# Side-chain replacements in an antibody against integration host factor β

The target is the beta subunit of integration host factor, a DNA-bending protein, from *Pseudomonas aeruginosa*. The site considered here spans the end of a helix, several strands and their adjoining loops.

Target sequence: MTKSELIERIVTHQGQLSAKDVELAIKTMLEQMSQALATGDRIEIRGFGSFSLHYRAPRVGRNPKTGESVRLDGKFVPHFKPGKELRDRVNEPE

The binder is an antibody Fv with this starting sequence: VH: QVQLQQSGPRLVRPSQTLSLTCAISGDSIRNALYRWSWIRQSPSRGLEWLGRTPGHDDGPNEYAVSVKSRITVNPDTSRNQFTLQLNSVTPEDTALYYCARVKLTPKTTYFDYWGQGTLVTVSS VL: QSALTQPASVSGSPGQSITISCTGTSSDIGYRDFVTWYQQHPDKAPKVLLYYVSERASGVSSRFSGSKSGNTASLTISGLQAEDQADYHCSSLDENNLEVFGGGTKLTVL

Structure prediction before any mutation:
Amino acid sequence: MTKSELIERIVTHQGQLSAKDVELAIKTMLEQMSQALATGDRIEIRGFGSFSLHYRAPRVGRNPKTGESVRLDGKFVPHFKPGKELRDRVNEPE
Amino acid sequence: QVQLQQSGPRLVRPSQTLSLTCAISGDSIRNALYRWSWIRQSPSRGLEWLGRTPGHDDGPNEYAVSVKSRITVNPDTSRNQFTLQLNSVTPEDTALYYCARVKLTPKTTYFDYWGQGTLVTVSS
Amino acid sequence: QSALTQPASVSGSPGQSITISCTGTSSDIGYRDFVTWYQQHPDKAPKVLLYYVSERASGVSSRFSGSKSGNTASLTISGLQAEDQADYHCSSLDENNLEVFGGGTKLTVL
Repeated sequence: MTKSELIERIVTHQGQLSAKDVELAIKTMLEQMSQALATGDRIEIRGFGSFSLHYRAPRVGRNPKTGESVRLDGKFVPHFKPGKELRDRVNEPE
Repeated sequence: QVQLQQSGPRLVRPSQTLSLTCAISGDSIRNALYRWSWIRQSPSRGLEWLGRTPGHDDGPNEYAVSVKSRITVNPDTSRNQFTLQLNSVTPEDTALYYCARVKLTPKTTYFDYWGQGTLVTVSS
Repeated sequence: QSALTQPASVSGSPGQSITISCTGTSSDIGYRDFVTWYQQHPDKAPKVLLYYVSERASGVSSRFSGSKSGNTASLTISGLQAEDQADYHCSSLDENNLEVFGGGTKLTVL
């Protein structure tokens, strides 16, 4: 399911907001979530899960072809942790 | 205007537990771009890193080998602070104690803000 | 128990250049480019000068420069000024991500 398909489902499920309003709301929400993560903030959504940054420190690895040491830069990785309700829901019987 | 404000006793008796608190203002202990450390300084040993906590991150605390058996660093997200607990102190633990924020980047890490320092004397 | 070796003291006259060495091992300084230099004036907390071997912190004069060769890092201060009189500390992160400091160097401006 793409962002556009999600927007269409939301419009179909409720009649109060236009497709244009739903698109703007979704775009703005995703922008705010991205900005929050970029500044090191967490996003906690009850009943769904949380988003946070994980840090991986720089390290030294090996080139498997040459055996030579290679410096691997560290990075921040966005991480999603599903909440209990979501984990239970995806495991419900048909 | 990030500030790290230290508090705690300045005199501790041998065999007791040294406890210090670092209160954070202008930032959150949960900020994933940073870590939070304790460092001490004495004339004979210079600066000595003691330990580091991610605050609210999923990673473990990390401690210096020399104190690992006696140290705990405890984040308190509700009070936006973190504490040092050093058990079974001796006169060798007499030092100027600092808390500091660790800035994390893809290439390196360093201490960008420091507390004011707390001189702790371990003596009878 | 300093993991990094610095000279205990260095001196120089105003206008001269001086260099402070910081020697470690292949497990810290030699492992990756984690070298940080701090300046500490009396009764104050340390303040970062350089990080990542040679990158100057915000507001730090270009008179401060850094380099590294093998297991030894160097801080060079050119155009020595009276306010440069301070203690200088190097630090690194070892291969286990533990912080290590040098013993510190007292710089005297004559």

All structures and binding effects described here are computed estimates, and none has been tested at the bench. Residues are numbered sequentially along each chain, without an antibody numbering scheme, and binder residues are marked VH or VL.

In the starting model, CDR-H1 lies against target T39, G40, L53 and F76, while CDR-H2 meets target R42 and H54. CDR-H3 covers target Y55, G74 and F76, and CDR-L1 reaches target P58, V60 and R71. Each candidate makes one replacement in the reference, meaning the best design so far, and is compared with it.

## 1. VH N31→K

VH N31→K likely leaves complex formation about where it was. The asparagine, in CDR-H1, only grazes target T39 and G40, whereas the lysine forms a salt bridge with target D41. CDR-H2 gains polar contacts with target R42, S52 and K81, but VH A32 loses its packing against target G40. The new polar interactions may do little more than repay the cost of shedding water. The starting design remains the reference.

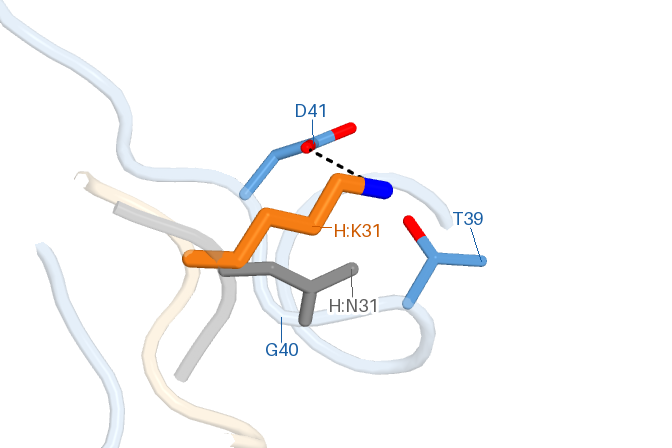
VH N31→K beside target T39, G40 and D41, with the old side chain in gray, the new one in orange and target residues in blue. Throughout, dashed lines are the polar contacts of just the one model drawn; a bond that most other predictions lack is treated as absent in the text.

## 2. VH L104→W

Checked in silico, VH L104→W looks like a major downgrade. The leucine, in CDR-H3, rests against the rings of target Y55 and F76. With tryptophan, the complex cannot be modeled reliably, so there are no new contacts to inspect. A plausible inference is that the rigid indole does not fit the space that leucine occupies. Leucine stays.

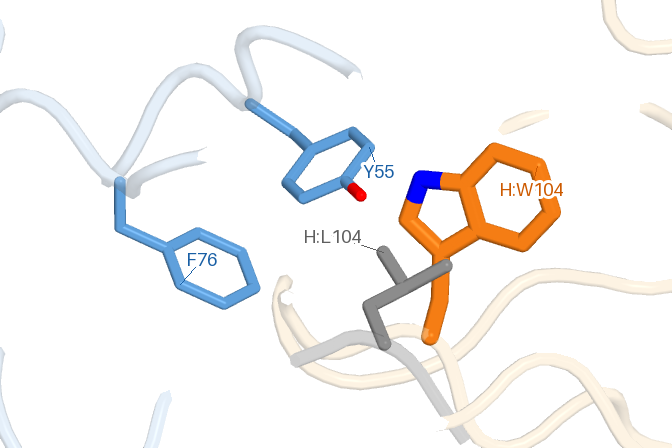
VH L104→W with target Y55 and F76.

## 3. VH L33→W

Grafting VH L33→W onto the reference is predicted to loosen its grip on the target greatly. This CDR-H1 leucine touches target T39 and G40 at the helix end, along with target F76. The tryptophan candidate has no dependable bound arrangement. Its fused rings may be too bulky for this spot, although no contacts are available to confirm that. The replacement is dropped.

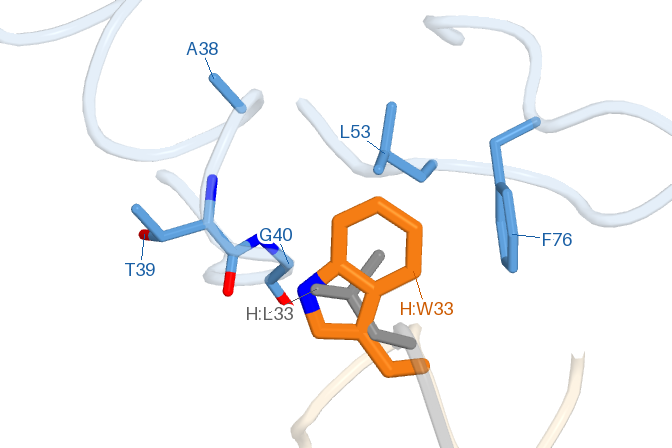
VH L33→W with target A38, T39, G40, L53 and F76.

## 4. VH P106→Y

It seems that VH P106→Y, when placed in the reference, is inconsequential for predicted binding. Either residue at this CDR-H3 position makes a main-chain hydrogen bond with the backbone of target G74, and tyrosine adds packing against that glycine. Elsewhere, VH D58 shifts its hydrogen bond from target H54 to the backbone of target Y55. A position that works through its main chain may be fairly indifferent to its side chain. The reference keeps proline.

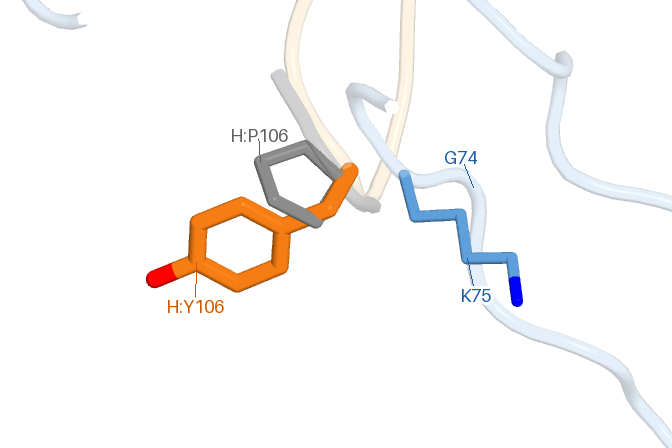
VH P106→Y with target G74 and K75.

## 5. VL R32→M

The takeaway for VL R32→M is that predicted binding improves greatly. The arginine, in CDR-L1, donates a hydrogen bond to the backbone of target P58. Methionine gives up that bond and nestles against target P58, R59, V60 and R71.

The gain probably comes from a flexible, nonpolar chain fitting against proline, valine and the hydrocarbon stems of the target arginines. Removing a positive charge from this basic neighborhood may also help. Although VH D58 loses its hydrogen bond to target H54, this candidate becomes the reference.

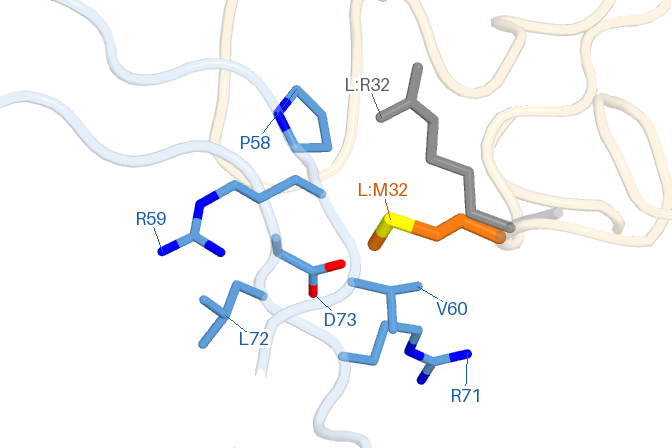
VL R32→M with target P58, R59, V60 and R71.

## 6. VL Y31→T

VL Y31→T likely disfavors complex formation. The CDR-L1 tyrosine lies against target V60 and hydrogen-bonds to its backbone, while the shorter threonine scarcely reaches target V60 and S69. The neighboring VL M32 also loses its packing with target P58, R59 and R71. This suggests that tyrosine both engages the target and helps position the adjacent methionine. Tyrosine is retained.

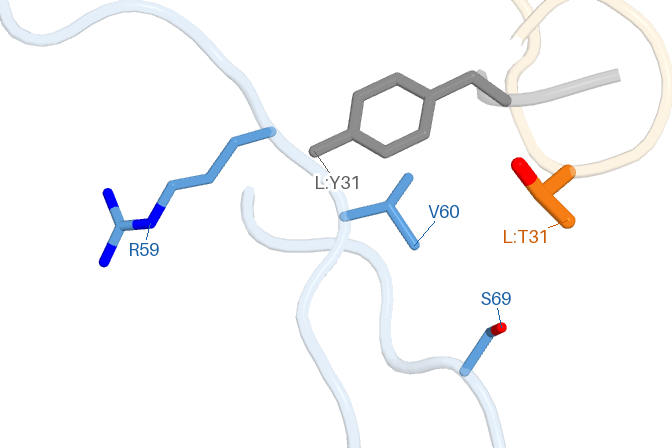
VL Y31→T with target R59, V60 and S69.

## 7. VL M32→Y

Checked in silico, VL M32→Y looks like a downgrade. Tyrosine hydrogen-bonds to the backbone of target P58 and lies against target P58 and R59, but lacks methionine's packing with target V60 and R71. The CDR-L1 backbone gains hydrogen bonds to target R71, while VL Y31 loses its bond to target V60 and VL K68 comes near the like charge of target R71. A rigid ring apparently follows this surface less well than a flexible chain. Methionine stays.

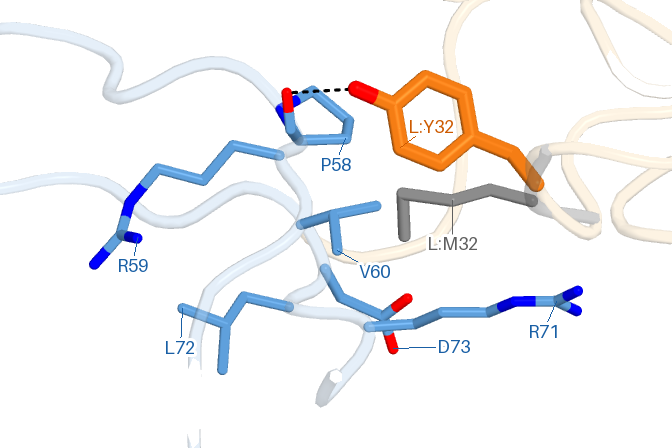
VL M32→Y with target P58, R59, V60 and R71.

## 8. VH A32→I

Grafting VH A32→I onto the reference sharply loosens its modeled grip on the target. The CDR-H1 alanine sits against target G40 and L53, with a backbone-to-backbone hydrogen bond to the glycine. Isoleucine preserves these contacts and also reaches target S52.

However, VH R30 loses its salt bridge with target E44, and VH N31 no longer rests on target G40. The branched side chain may displace the surrounding loop, which would explain how an added local contact accompanies a large predicted loss. Alanine is kept.

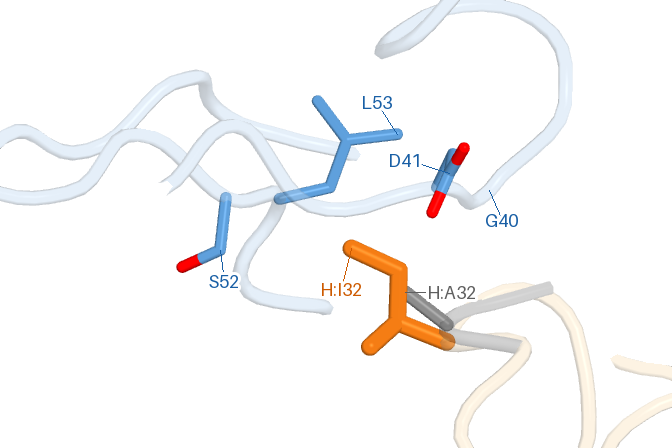
VH A32→I with target G40, D41, S52 and L53.

## 9. VH Y110→F

It seems that VH Y110→F makes little difference to the reference's predicted binding. Neither ring at this CDR-H3 position maintains contact with the target, so the missing hydroxyl probably matters little to the interface. Contacts appear elsewhere, including a salt bridge between VH D57 and target K81, without an evident net benefit. The reference is unchanged.

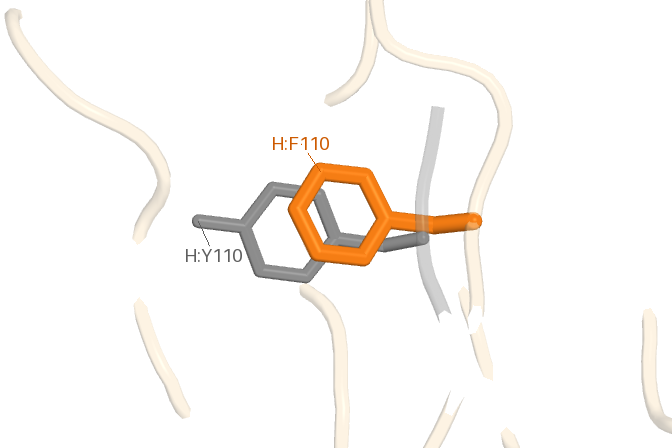
VH Y110→F, with no target residue near enough to be drawn.

## 10. VH L33→F

For VH L33→F, the takeaway is that computed binding improves. Phenylalanine retains leucine's contacts with target T39, G40 and F76 and extends to target A38 and L53. Nearby, VH R30 gains packing against target R42.

A single flat ring seems to fill the space between the helix end and the hydrophobic strand residues more completely. Given the result with tryptophan, the benefit probably depends on matching size and shape. This candidate becomes the reference, carrying VL M32 with it.

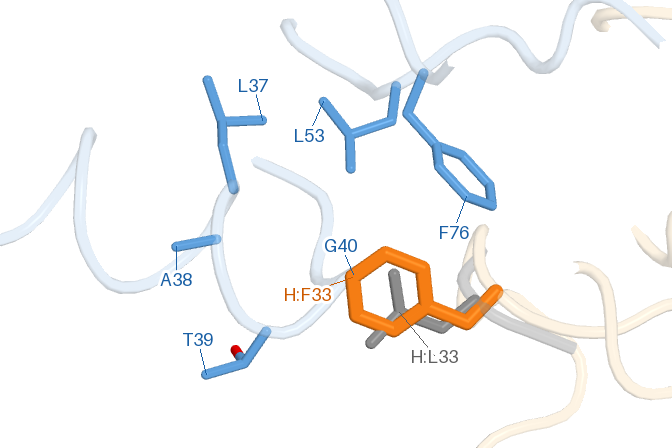
VH L33→F with target A38, T39, G40, L53 and F76.

## 11. VH D58→S

VH D58→S likely leaves complex formation essentially unaffected. In the current reference, this CDR-H2 aspartate forms salt bridges with target R42 and K81 and leans on target H54. Serine exchanges these for a hydrogen bond to target H54, while VH H56 gains packing with target R42 and a hydrogen bond to target E44. The loop may have alternative polar arrangements of similar value. Aspartate remains.

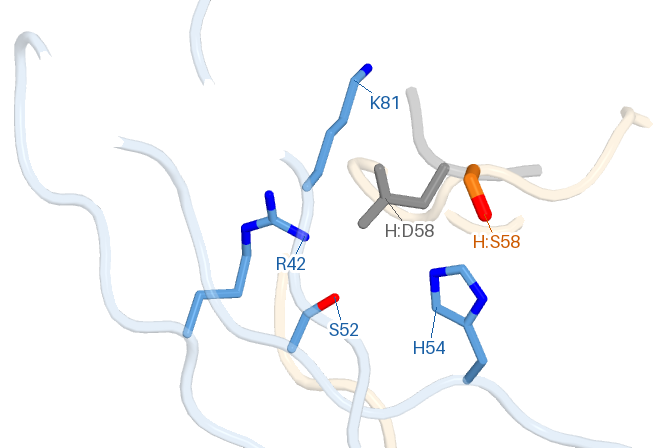
VH D58→S with target R42, S52, H54 and K81.

## 12. VL N97→V

Checked in silico, VL N97→V looks like a slight downgrade. The CDR-L3 asparagine only brushes target A57, whereas valine settles against it. CDR-H2 also gains contacts with target R42 and E44. Pairing valine with alanine is chemically reasonable, and the contacts do not explain the small decline. The reference keeps asparagine.

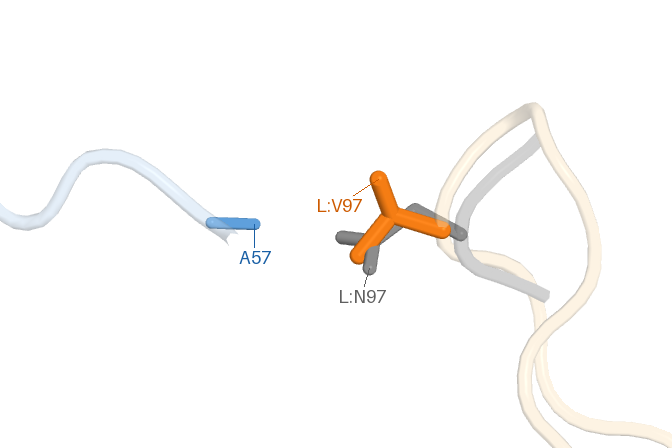
VL N97→V with target A57.

## 13. VL Y31→V

Grafting VL Y31→V onto the reference is expected to loosen its grip on the target. Valine still touches target V60, but has no hydroxyl to reproduce tyrosine's hydrogen bond to that residue's backbone. As with threonine, VL M32 loses its packing with target P58, R59 and R71. Polar and nonpolar short side chains thus share a defect, suggesting that tyrosine's reach and hydrogen bond help organize CDR-L1. Tyrosine stays.

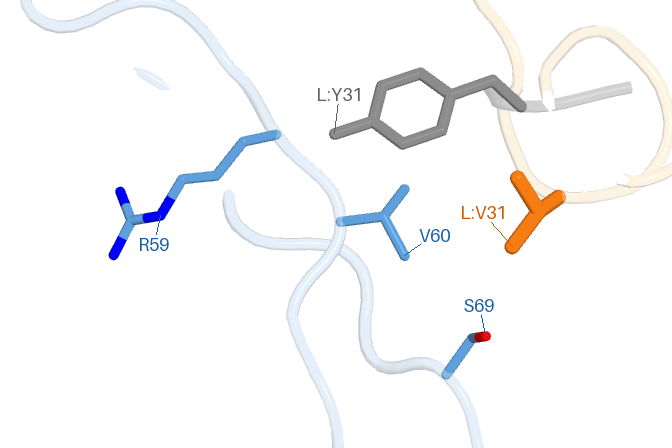
VL Y31→V with target R59, V60 and S69.

## 14. VH A32→I beside VH F33

It seems that VH A32→I, when placed in a reference that now contains VH F33, is strongly unfavorable to predicted binding. Isoleucine contacts target G40, L53 and F76, but this time alanine's backbone hydrogen bond to target G40 is lost. The salt bridge between VH R30 and target E44 disappears again, and new contacts with target R71 do not compensate. Agreement across both backgrounds supports the inference that CDR-H1 needs a small residue here to seat properly. Alanine is retained.

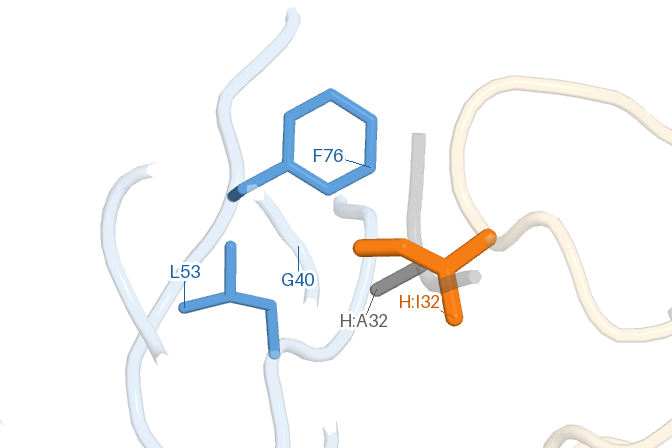
VH A32→I with target G40, L53 and F76.

## 15. VH F33→T

The takeaway for VH F33→T is that predicted binding deteriorates severely. Phenylalanine spans target A38, T39, G40, L53 and F76, of which threonine holds only F76. VH N31 also loses its hydrogen bond to the backbone of target T39, and VL D33 loses its salt bridge with target R71. The small, polar side chain probably leaves this patch underfilled, with effects that spread across the interface. Phenylalanine stays.

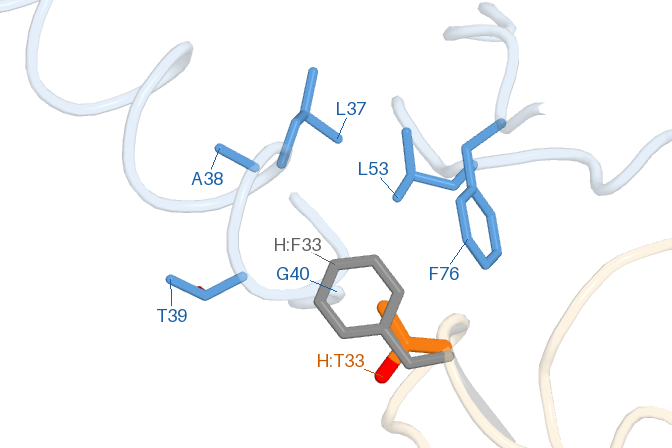
VH F33→T with target A38, T39, G40, L53 and F76.

## 16. VH K107→M

VH K107→M likely disfavors complex formation. The CDR-H3 lysine makes only glancing contact with target P58 and D73, and methionine merely skims target P58. CDR-H2 gains polar contacts, while VH N31 loses its hold on target T39 and G40. Lysine may offer a loose electrostatic attraction to target D73, but the local contacts are too slight to establish a cause. The reference keeps lysine.

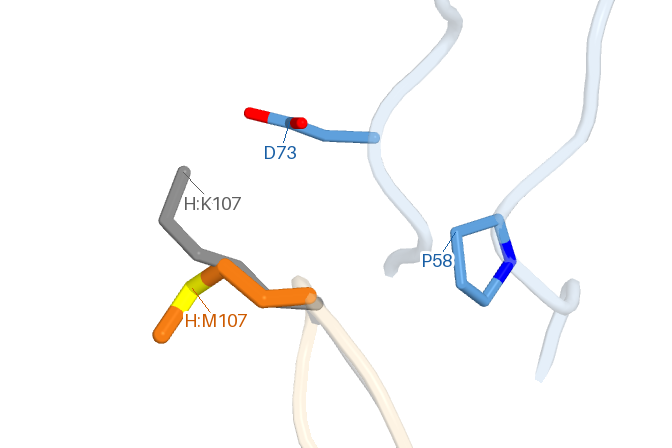
VH K107→M with target P58 and D73.

## 17. VH H56→N

Checked in silico, VH H56→N looks like a slight upgrade. Both residues at this CDR-H2 position make only marginal contact with target R42, so the differences lie with their neighbors. VH D57 gains a salt bridge with target R42 and a hydrogen bond to target H54, and VH D58 gains a hydrogen bond to the backbone of target Y55. The smaller asparagine may let the loop settle a little better, though similar contacts arise in other candidates without a net gain. This candidate becomes the reference.

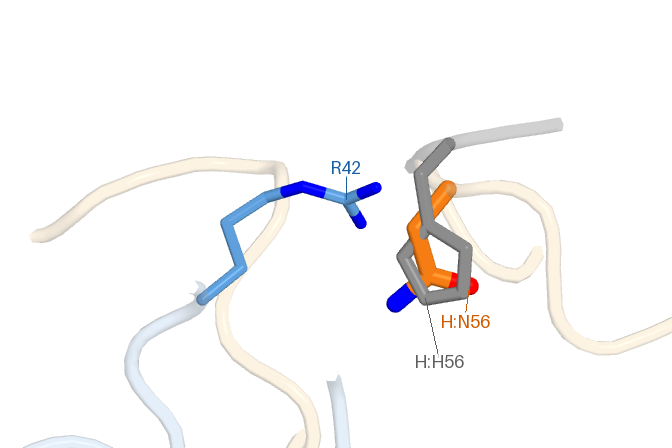
VH H56→N with target R42.

## The resulting design

The best design overall combines VL R32→M, VH L33→F and VH H56→N. It is predicted to bind far better than the starting design, and its interface is modeled with confidence.

Final sequence: VH: QVQLQQSGPRLVRPSQTLSLTCAISGDSIRNAFYRWSWIRQSPSRGLEWLGRTPGNDDGPNEYAVSVKSRITVNPDTSRNQFTLQLNSVTPEDTALYYCARVKLTPKTTYFDYWGQGTLVTVSS VL: QSALTQPASVSGSPGQSITISCTGTSSDIGYMDFVTWYQQHPDKAPKVLLYYVSERASGVSSRFSGSKSGNTASLTISGLQAEDQADYHCSSLDENNLEVFGGGTKLTVL

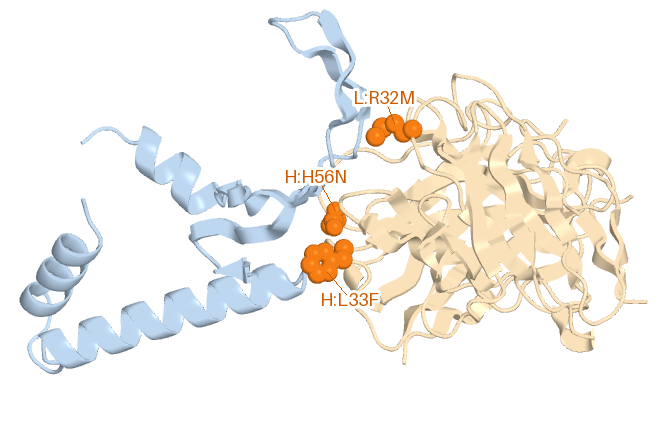
The whole final complex, with the target in pale blue, the binder in pale orange and the side chains that differ from the start as orange spheres.

## What this target wants from a binder

The predictions favor closely fitted nonpolar side chains supported by hydrogen bonds to the target backbone. At the helix end, they favor phenylalanine at VH 33, reaching from target A38, T39 and G40 to target L53 and F76. Leucine serves less well there, and tryptophan and threonine fare far worse. The adjacent VH 32 is better as alanine than isoleucine, which preserves the backbone bond to target G40 together with the salt bridge from VH R30 to target E44. Against target Y55 and F76, the models prefer leucine to tryptophan at VH 104.

Around target P58, R59, V60 and R71, the predictions favor flexible, neutral methionine at VL 32 over arginine or tyrosine. They pair it with tyrosine at VL 31, where short, branched residues lose the hydrogen bond to target V60 and much of the methionine's packing.

At positions with little direct contact, the models prefer lysine to methionine at VH 107 and lean slightly toward asparagine at VH 56 and VL 97. Extra salt bridges and hydrogen bonds do not reliably improve predicted binding. The changes most clearly disfavored are those that appear to overfill or underfill the close packing of CDR-H1 and CDR-H3.